The target is bacterial aspartate 1-decarboxylase.

Target sequence: MQLKTLLKSKLHHGRITYANPDYVGSIEIDADLLRAVGIEDGELVHIWAVDHKSRIQTYAFSGPKGVIGLNGGAAHFFEKGDRIIIAAFALADEPVTPKLSSWAITTRLSATSVHSPS

Starting binder: GREEYDEMLNELIEARMLLLGVSYDKLENLPEAMLLLREAKENGGPPVEEARRRLERAVEELDELIREAGDPEEAERFREARDRIRRVIRRLQ

The predicted pose of the binder on its target:
Amino acid sequence: MQLKTLLKSKLHHGRITYANPDYVGSIEIDADLLRAVGIEDGELVHIWAVDHKSRIQTYAFSGPKGVIGLNGGAAHFFEKGDRIIIAAFALADEPVTPKLSSWAITTRLSATSVHSPS
Amino acid sequence: GREEYDEMLNELIEARMLLLGVSYDKLENLPEAMLLLREAKENGGPPVEEARRRLERAVEELDELIREAGDPEEAERFREARDRIRRVIRRLQ
């Protein structure tokens, strides 16, 4: 059996709603968005800045609607308002169909989108 | 001040770690209270009464989860999380 690290989940172009360097590291993310792409609480995620060079890894927590919040040392590399990509990977010995979404697709109050972005 | 909110929020983050695996819908009052506390920190102070009420509801939700826990280690984690939340409630009074 050979395990590969395969893309499992990706959220495009969310904007950070808070960044606080004084806390234990984590990223808090709208629970509906995590559910939509199959990311569970405590799961390792990669965070990639869209408009600058920062990339970090941390673990995700479900949070209130509309929240993308960075806690801990990661907040030194990102700011409120930054666009980010959130990616999660799985160890698998068979193909994984990744779940992809954009921030706007799962927010029913902001806009209605019927397509997954890529 | 701000250090007080940071200490409270870190306590609540630690409680969240102990509650991994609990569905968001069964314990949403905790992250909602944390959002309100972050907003209070940013705006320089009270009112935090709604955050306190949500934390009290989170304790009630945890009491139910503790009663229903079949695994002693799970129940112990839930009790520790509840204790951390209760400490924050006391600081908000």

All structures and effects on binding described here are computed predictions, and none has been tested by experiment.

## Round 1

The first mutations are p.Glu32Tyr/p.Arg38Gln, in the binder's second helix. Glu32 rests against target Pro64, while Arg38 touches target Tyr23 and hydrogen-bonds to Tyr18 and Asn71. The variant ranks level with its parent, the starting design, which is kept. Tyr32 only grazes the target. Gln38 still touches Tyr18, and it and binder Lys41 hydrogen-bond to target Asn20, perhaps offsetting the lost bonds.

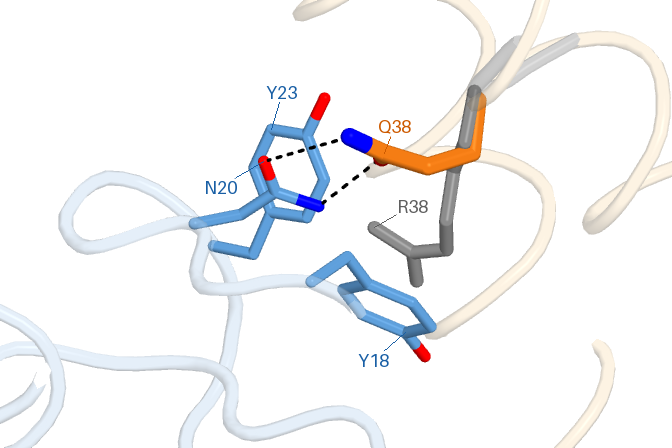
The p.Arg38Gln site, with the old side chain in gray, the new one in orange, and target Tyr18, Asn20 and Tyr23 in blue. These views use one predicted model apiece and draw its polar contacts as dashes; the text goes by what most predictions agree on, which may be fewer bonds.

## Round 2

In p.Leu9Arg/p.Tyr24Pro, the first helix loses a leucine lying against target Tyr23, and the second a tyrosine covering target Ala31, Ser62 and Gly63. This pair ranks lower, with no reliable binding position predicted. Either a charge in a nonpolar contact or a helix-disrupting proline could be responsible.

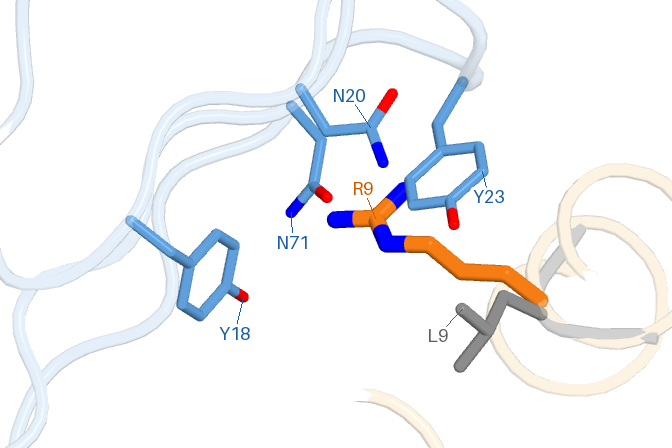
Mutation p.Leu9Arg, overlaid on the parent's pose near target Tyr18, Tyr23 and Asn71.

## Round 3

The same contacts, with target Tyr23 and the Ala31 patch, are altered by p.Leu9Met/p.Tyr24Ser. The result ranks lower, and its placement is uncertain. Methionine stays nonpolar, so suspicion falls on the lost ring at position 24, although the two effects cannot be separated.

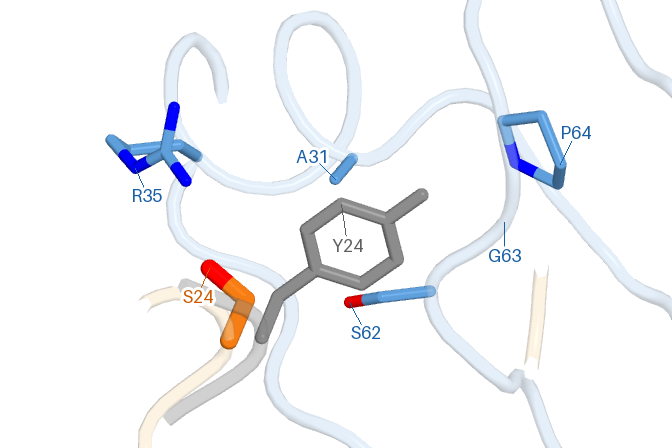
Mutation p.Tyr24Ser, overlaid on the parent's pose beside target Ala31, Ser62 and Gly63.

## Round 4

Next comes p.Leu9Ile/p.Pro46Gly. Leu9 meets target Tyr23, whereas Pro46, in a loop, has no lasting target contact. The ranking is essentially unchanged, and the parent stays. Ile9 also meets Tyr23, suggesting that another branched hydrocarbon serves here. Binder Arg16 switches its salt bridge from target Glu28 to Asp41.

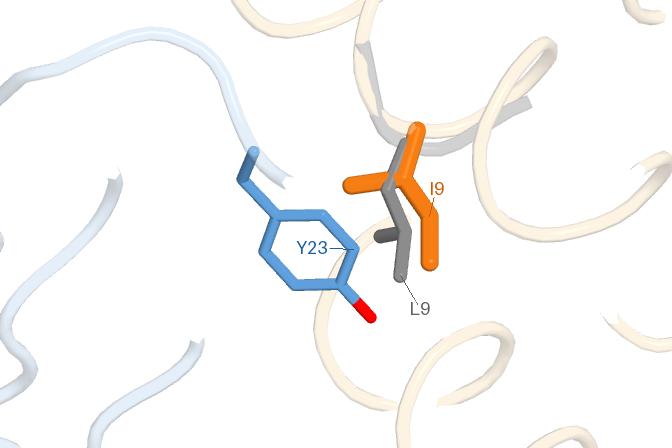
Mutation p.Leu9Ile beside target Tyr23.

## Round 5

The pair p.Arg16Met/p.Leu20Glu replaces a first-helix arginine that bridges to target Glu28, touches Phe61 and hydrogen-bonds to the Ser62 backbone, and a loop leucine nestled against target Asp41, Gly42 and Phe61. It ranks far lower, without a dependable modeled complex. Removing a positive charge and adding a negative one probably both suit this acidic surface poorly.

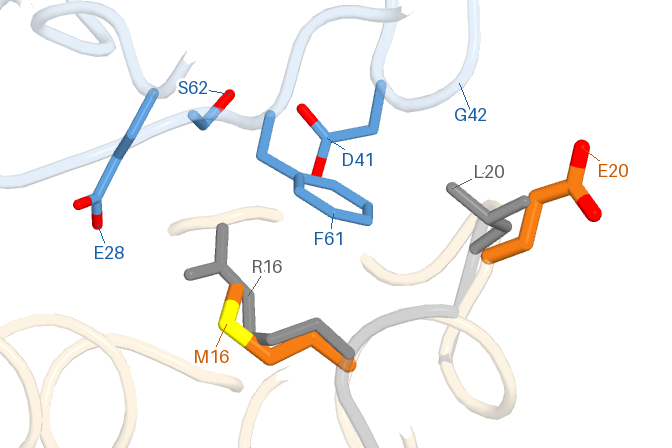
Mutations p.Arg16Met/p.Leu20Glu, overlaid on the parent's pose near target Glu28, Asp41 and Phe61.

## Round 6

With p.Met17His/p.Ala69Ser, a first-helix methionine touching target Phe61 changes along with a loop alanine outside the interface. The variant ranks higher and becomes the parent. His17 reaches target Val24 as well as Phe61, while Ser69 makes no steady contact. The ring's broader contact is a plausible reason, though neither mutation is tried alone.

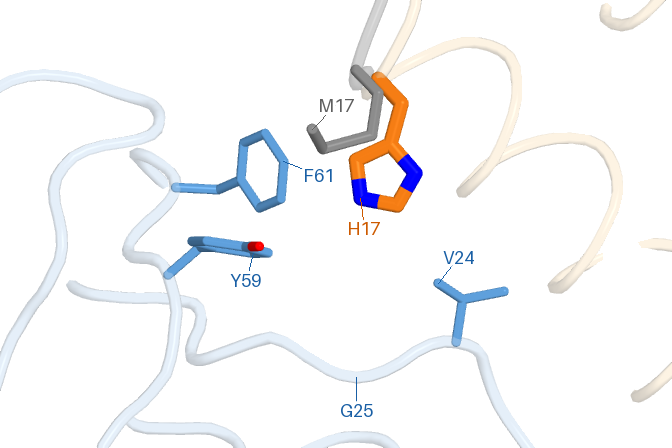
Mutation p.Met17His among target Val24, Tyr59 and Phe61.

## Round 7

Mutations p.Tyr24Ala/p.Glu32Asp shorten two second-helix side chains, one lying over target Ala31, Ser62 and Gly63, the other against Pro64. They rank lower, and the model cannot place the binder with confidence. Alanine is probably too small to cover the patch, but the aspartate may also contribute.

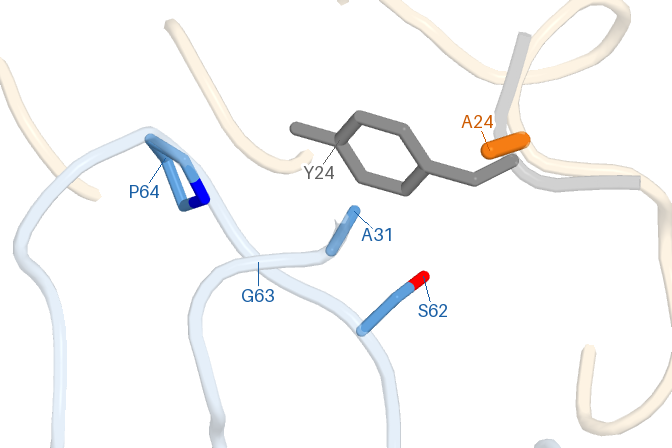
Mutation p.Tyr24Ala near target Ala31, Ser62 and Gly63.

## Round 8

On its own, p.Leu20Pro replaces the loop leucine touching target Asp41 and Phe61. It ranks below the parent. Pro20 has no persistent target contact, suggesting that leucine's reach matters, although proline may also reshape the loop.

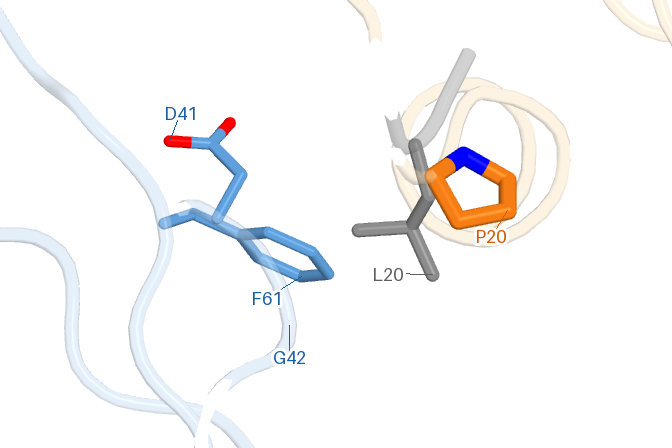
Mutation p.Leu20Pro near target Asp41, Gly42 and Phe61.

## Round 9

In p.Leu20Ile/p.Tyr24Phe, the leucine beside target Asp41 and Phe61 becomes its isomer, and the tyrosine over Ala31, Ser62 and Gly63 loses its hydroxyl. The design ranks lower. Phe24 keeps the same partners, and Ile20 touches target Gly42 and Phe61 instead of Asp41 and Phe61. Such similar contacts do not explain the drop.

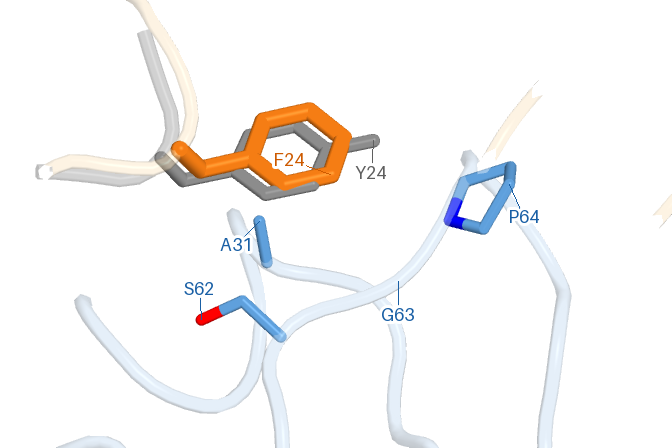
Mutation p.Tyr24Phe against target Ala31, Ser62 and Gly63.

## Round 10

The mutations p.Tyr24Thr/p.Arg38Tyr remove the ring on the target's Ala31 patch and the arginine bonded to target Tyr18 and Asn71. Together they rank far lower, leaving no trustworthy pose. Disturbing both ends of the second helix's contact surface may be more than the interface tolerates.

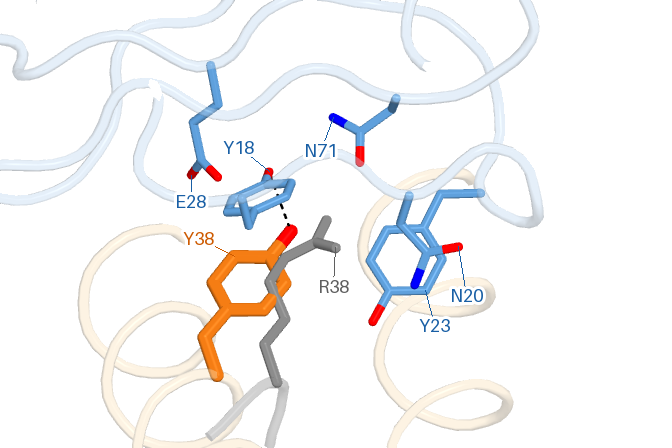
Mutation p.Arg38Tyr near target Tyr18, Glu28 and Asn71.

## Round 11

Mutation p.Asp6Asn neutralizes a first-helix residue that hydrogen-bonds to target Tyr23 and sits near the like-charged Asp22. It ranks about the same and is not carried forward. Asn6 still touches Tyr23 but bonds to Asp22 instead. Relieving the repulsion may simply balance the lost bond.

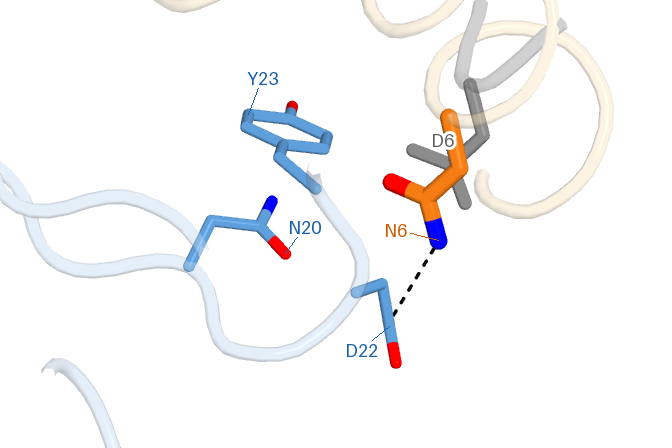
Mutation p.Asp6Asn beside target Asp22 and Tyr23.

## Round 12

The single mutation p.Leu9Lys changes the leucine against target Tyr23. The variant ranks far lower, and no convincing complex emerges. Since isoleucine is tolerated here, the likely problem is a charged group in a place suited to hydrocarbon.

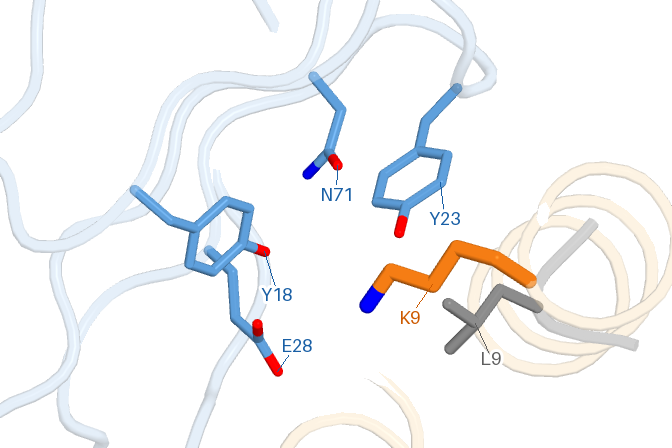
Mutation p.Leu9Lys near target Tyr18, Tyr23 and Asn71.

## Round 13

In p.His17Phe/p.Arg38Thr, the histidine touches target Val24 and Phe61, and the arginine hydrogen-bonds to target Tyr18 and Asn71. The combination ranks lower. Phe17 adds contact with target Tyr59, while Thr38 touches Tyr18 without either bond. The lost bonds may matter because, unlike Gln38 earlier, threonine forms no substitute.

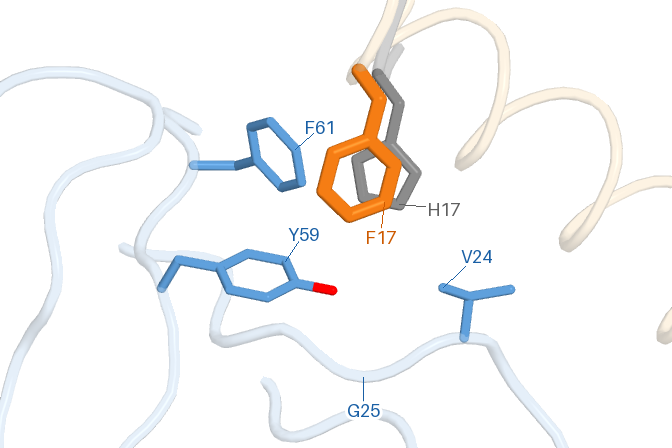
Mutation p.His17Phe among target Val24, Tyr59 and Phe61.

## Round 14

Two second-helix residues change in p.Leu35Asp/p.Glu42Arg. Leu35 lies against target Pro64 and Val67, and Glu42 forms a salt bridge with target Lys80. This design ranks lower. Asp35 retains only Pro64, and Arg42 loses steady contact. A charge on a nonpolar patch and the broken bridge are both plausible costs.

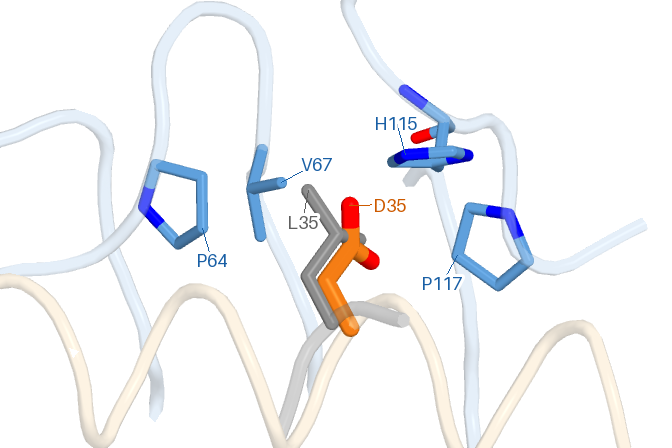
Mutation p.Leu35Asp near target Pro64 and Val67.

## Round 15

The pair p.Glu14Val/p.Glu73Asp alters a first-helix glutamate that brushes target Val24 and a fourth-helix glutamate outside the interface. It ranks higher, and both mutations enter the parent. Neither new residue steadily touches the target. Binder Ile13 gains contact with Val24, but it does so in lower-ranking variants too, so the contacts leave this gain unexplained.

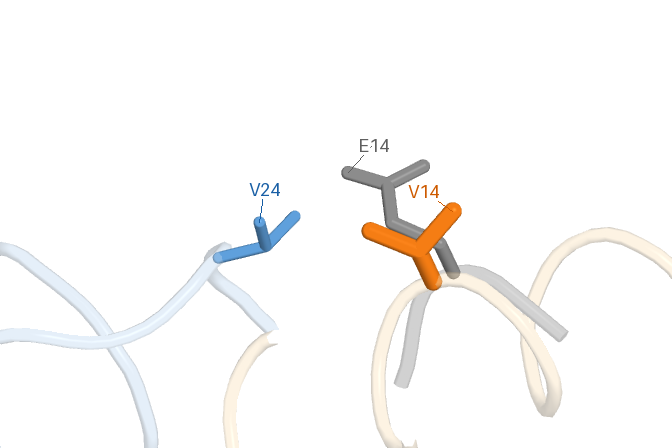
Mutation p.Glu14Val near target Val24.

## Round 16

Mutation p.Ile13Trp enlarges a first-helix residue resting on target Tyr23 and Val24. The variant ranks higher and takes over as parent. Trp13 gives up Val24 but spans target Tyr23, Glu28, Phe61 and Asn71. Binder Arg16 trades target Asp41 for a salt bridge with Glu28, which binder Arg38 also bridges. The broad indole probably fills space that isoleucine leaves open.

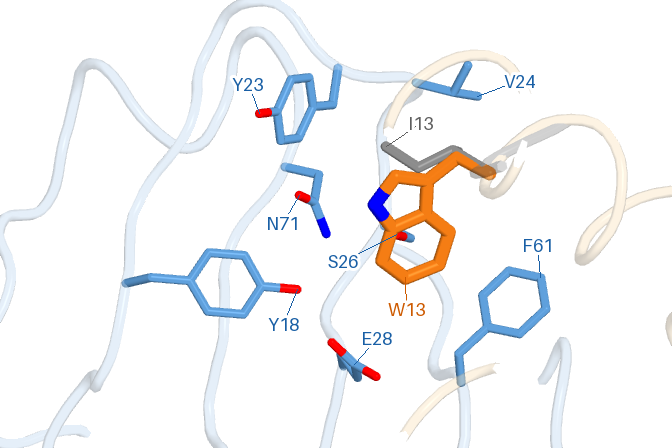
Mutation p.Ile13Trp among target Tyr23, Glu28, Phe61 and Asn71.

## Round 17

In p.Leu20Phe/p.Arg38Ser, the leucine contacts target Asp41, Gly42 and Phe61, while the arginine touches target Tyr18 and pairs with Glu28. The pair ranks lower. Phe20 keeps leucine's partners and adds target Tyr59, but Ser38 no longer holds any contact. The lost salt bridge is a likely cost, though the larger ring may also fit poorly.

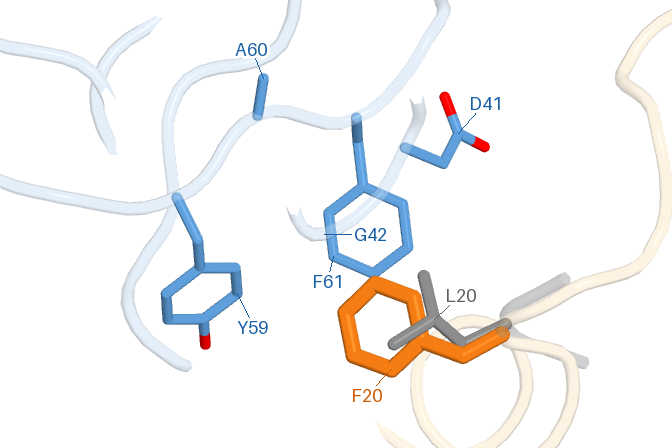
Mutation p.Leu20Phe beside target Asp41, Tyr59 and Phe61.

## The resulting design

The best design comes from round 16 and carries p.Ile13Trp/p.Glu14Val/p.Met17His/p.Ala69Ser/p.Glu73Asp. It ranks far higher than the start, with a confidently predicted interface.

Final binder: GREEYDEMLNELWVARHLLLGVSYDKLENLPEAMLLLREAKENGGPPVEEARRRLERAVEELDELIRESGDPDEAERFREARDRIRRVIRRLQ

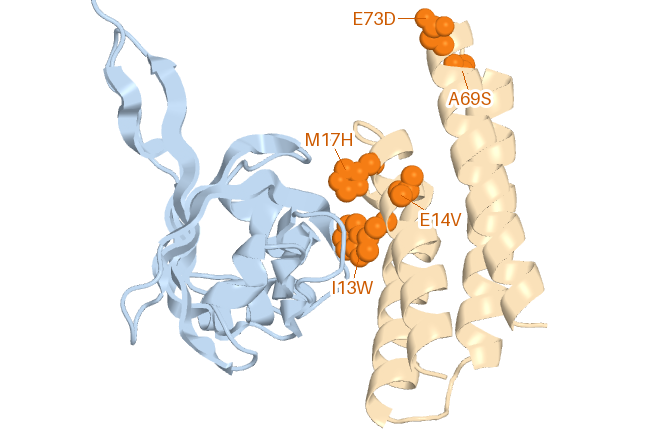
The final complex, with the target in pale blue, the binder in pale orange and the mutated side chains as orange spheres.

On the binder's first helix, the predictions favor a branched nonpolar residue at position 9 against target Tyr23, and tryptophan at 13 reaching from Tyr23 to Phe61. Binder His17 lies against target Val24 and Phe61 and, in the final model, hydrogen-bonds to Tyr59. Binder Arg16 and Arg38 supply positive charge to target Glu28, although glutamine at 38 is tolerated in an early paired variant.

The loop and second helix favor leucine at binder position 20 beside target Phe61, tyrosine at 24 over target Ala31, Ser62 and Gly63, and leucine at 35 against target Pro64. The clearest things to avoid are lysine at 9 and proline at 20, each tried alone. Paired mutations also argue against small residues at 24, short ones at 38, and acidic ones at 20 or 35.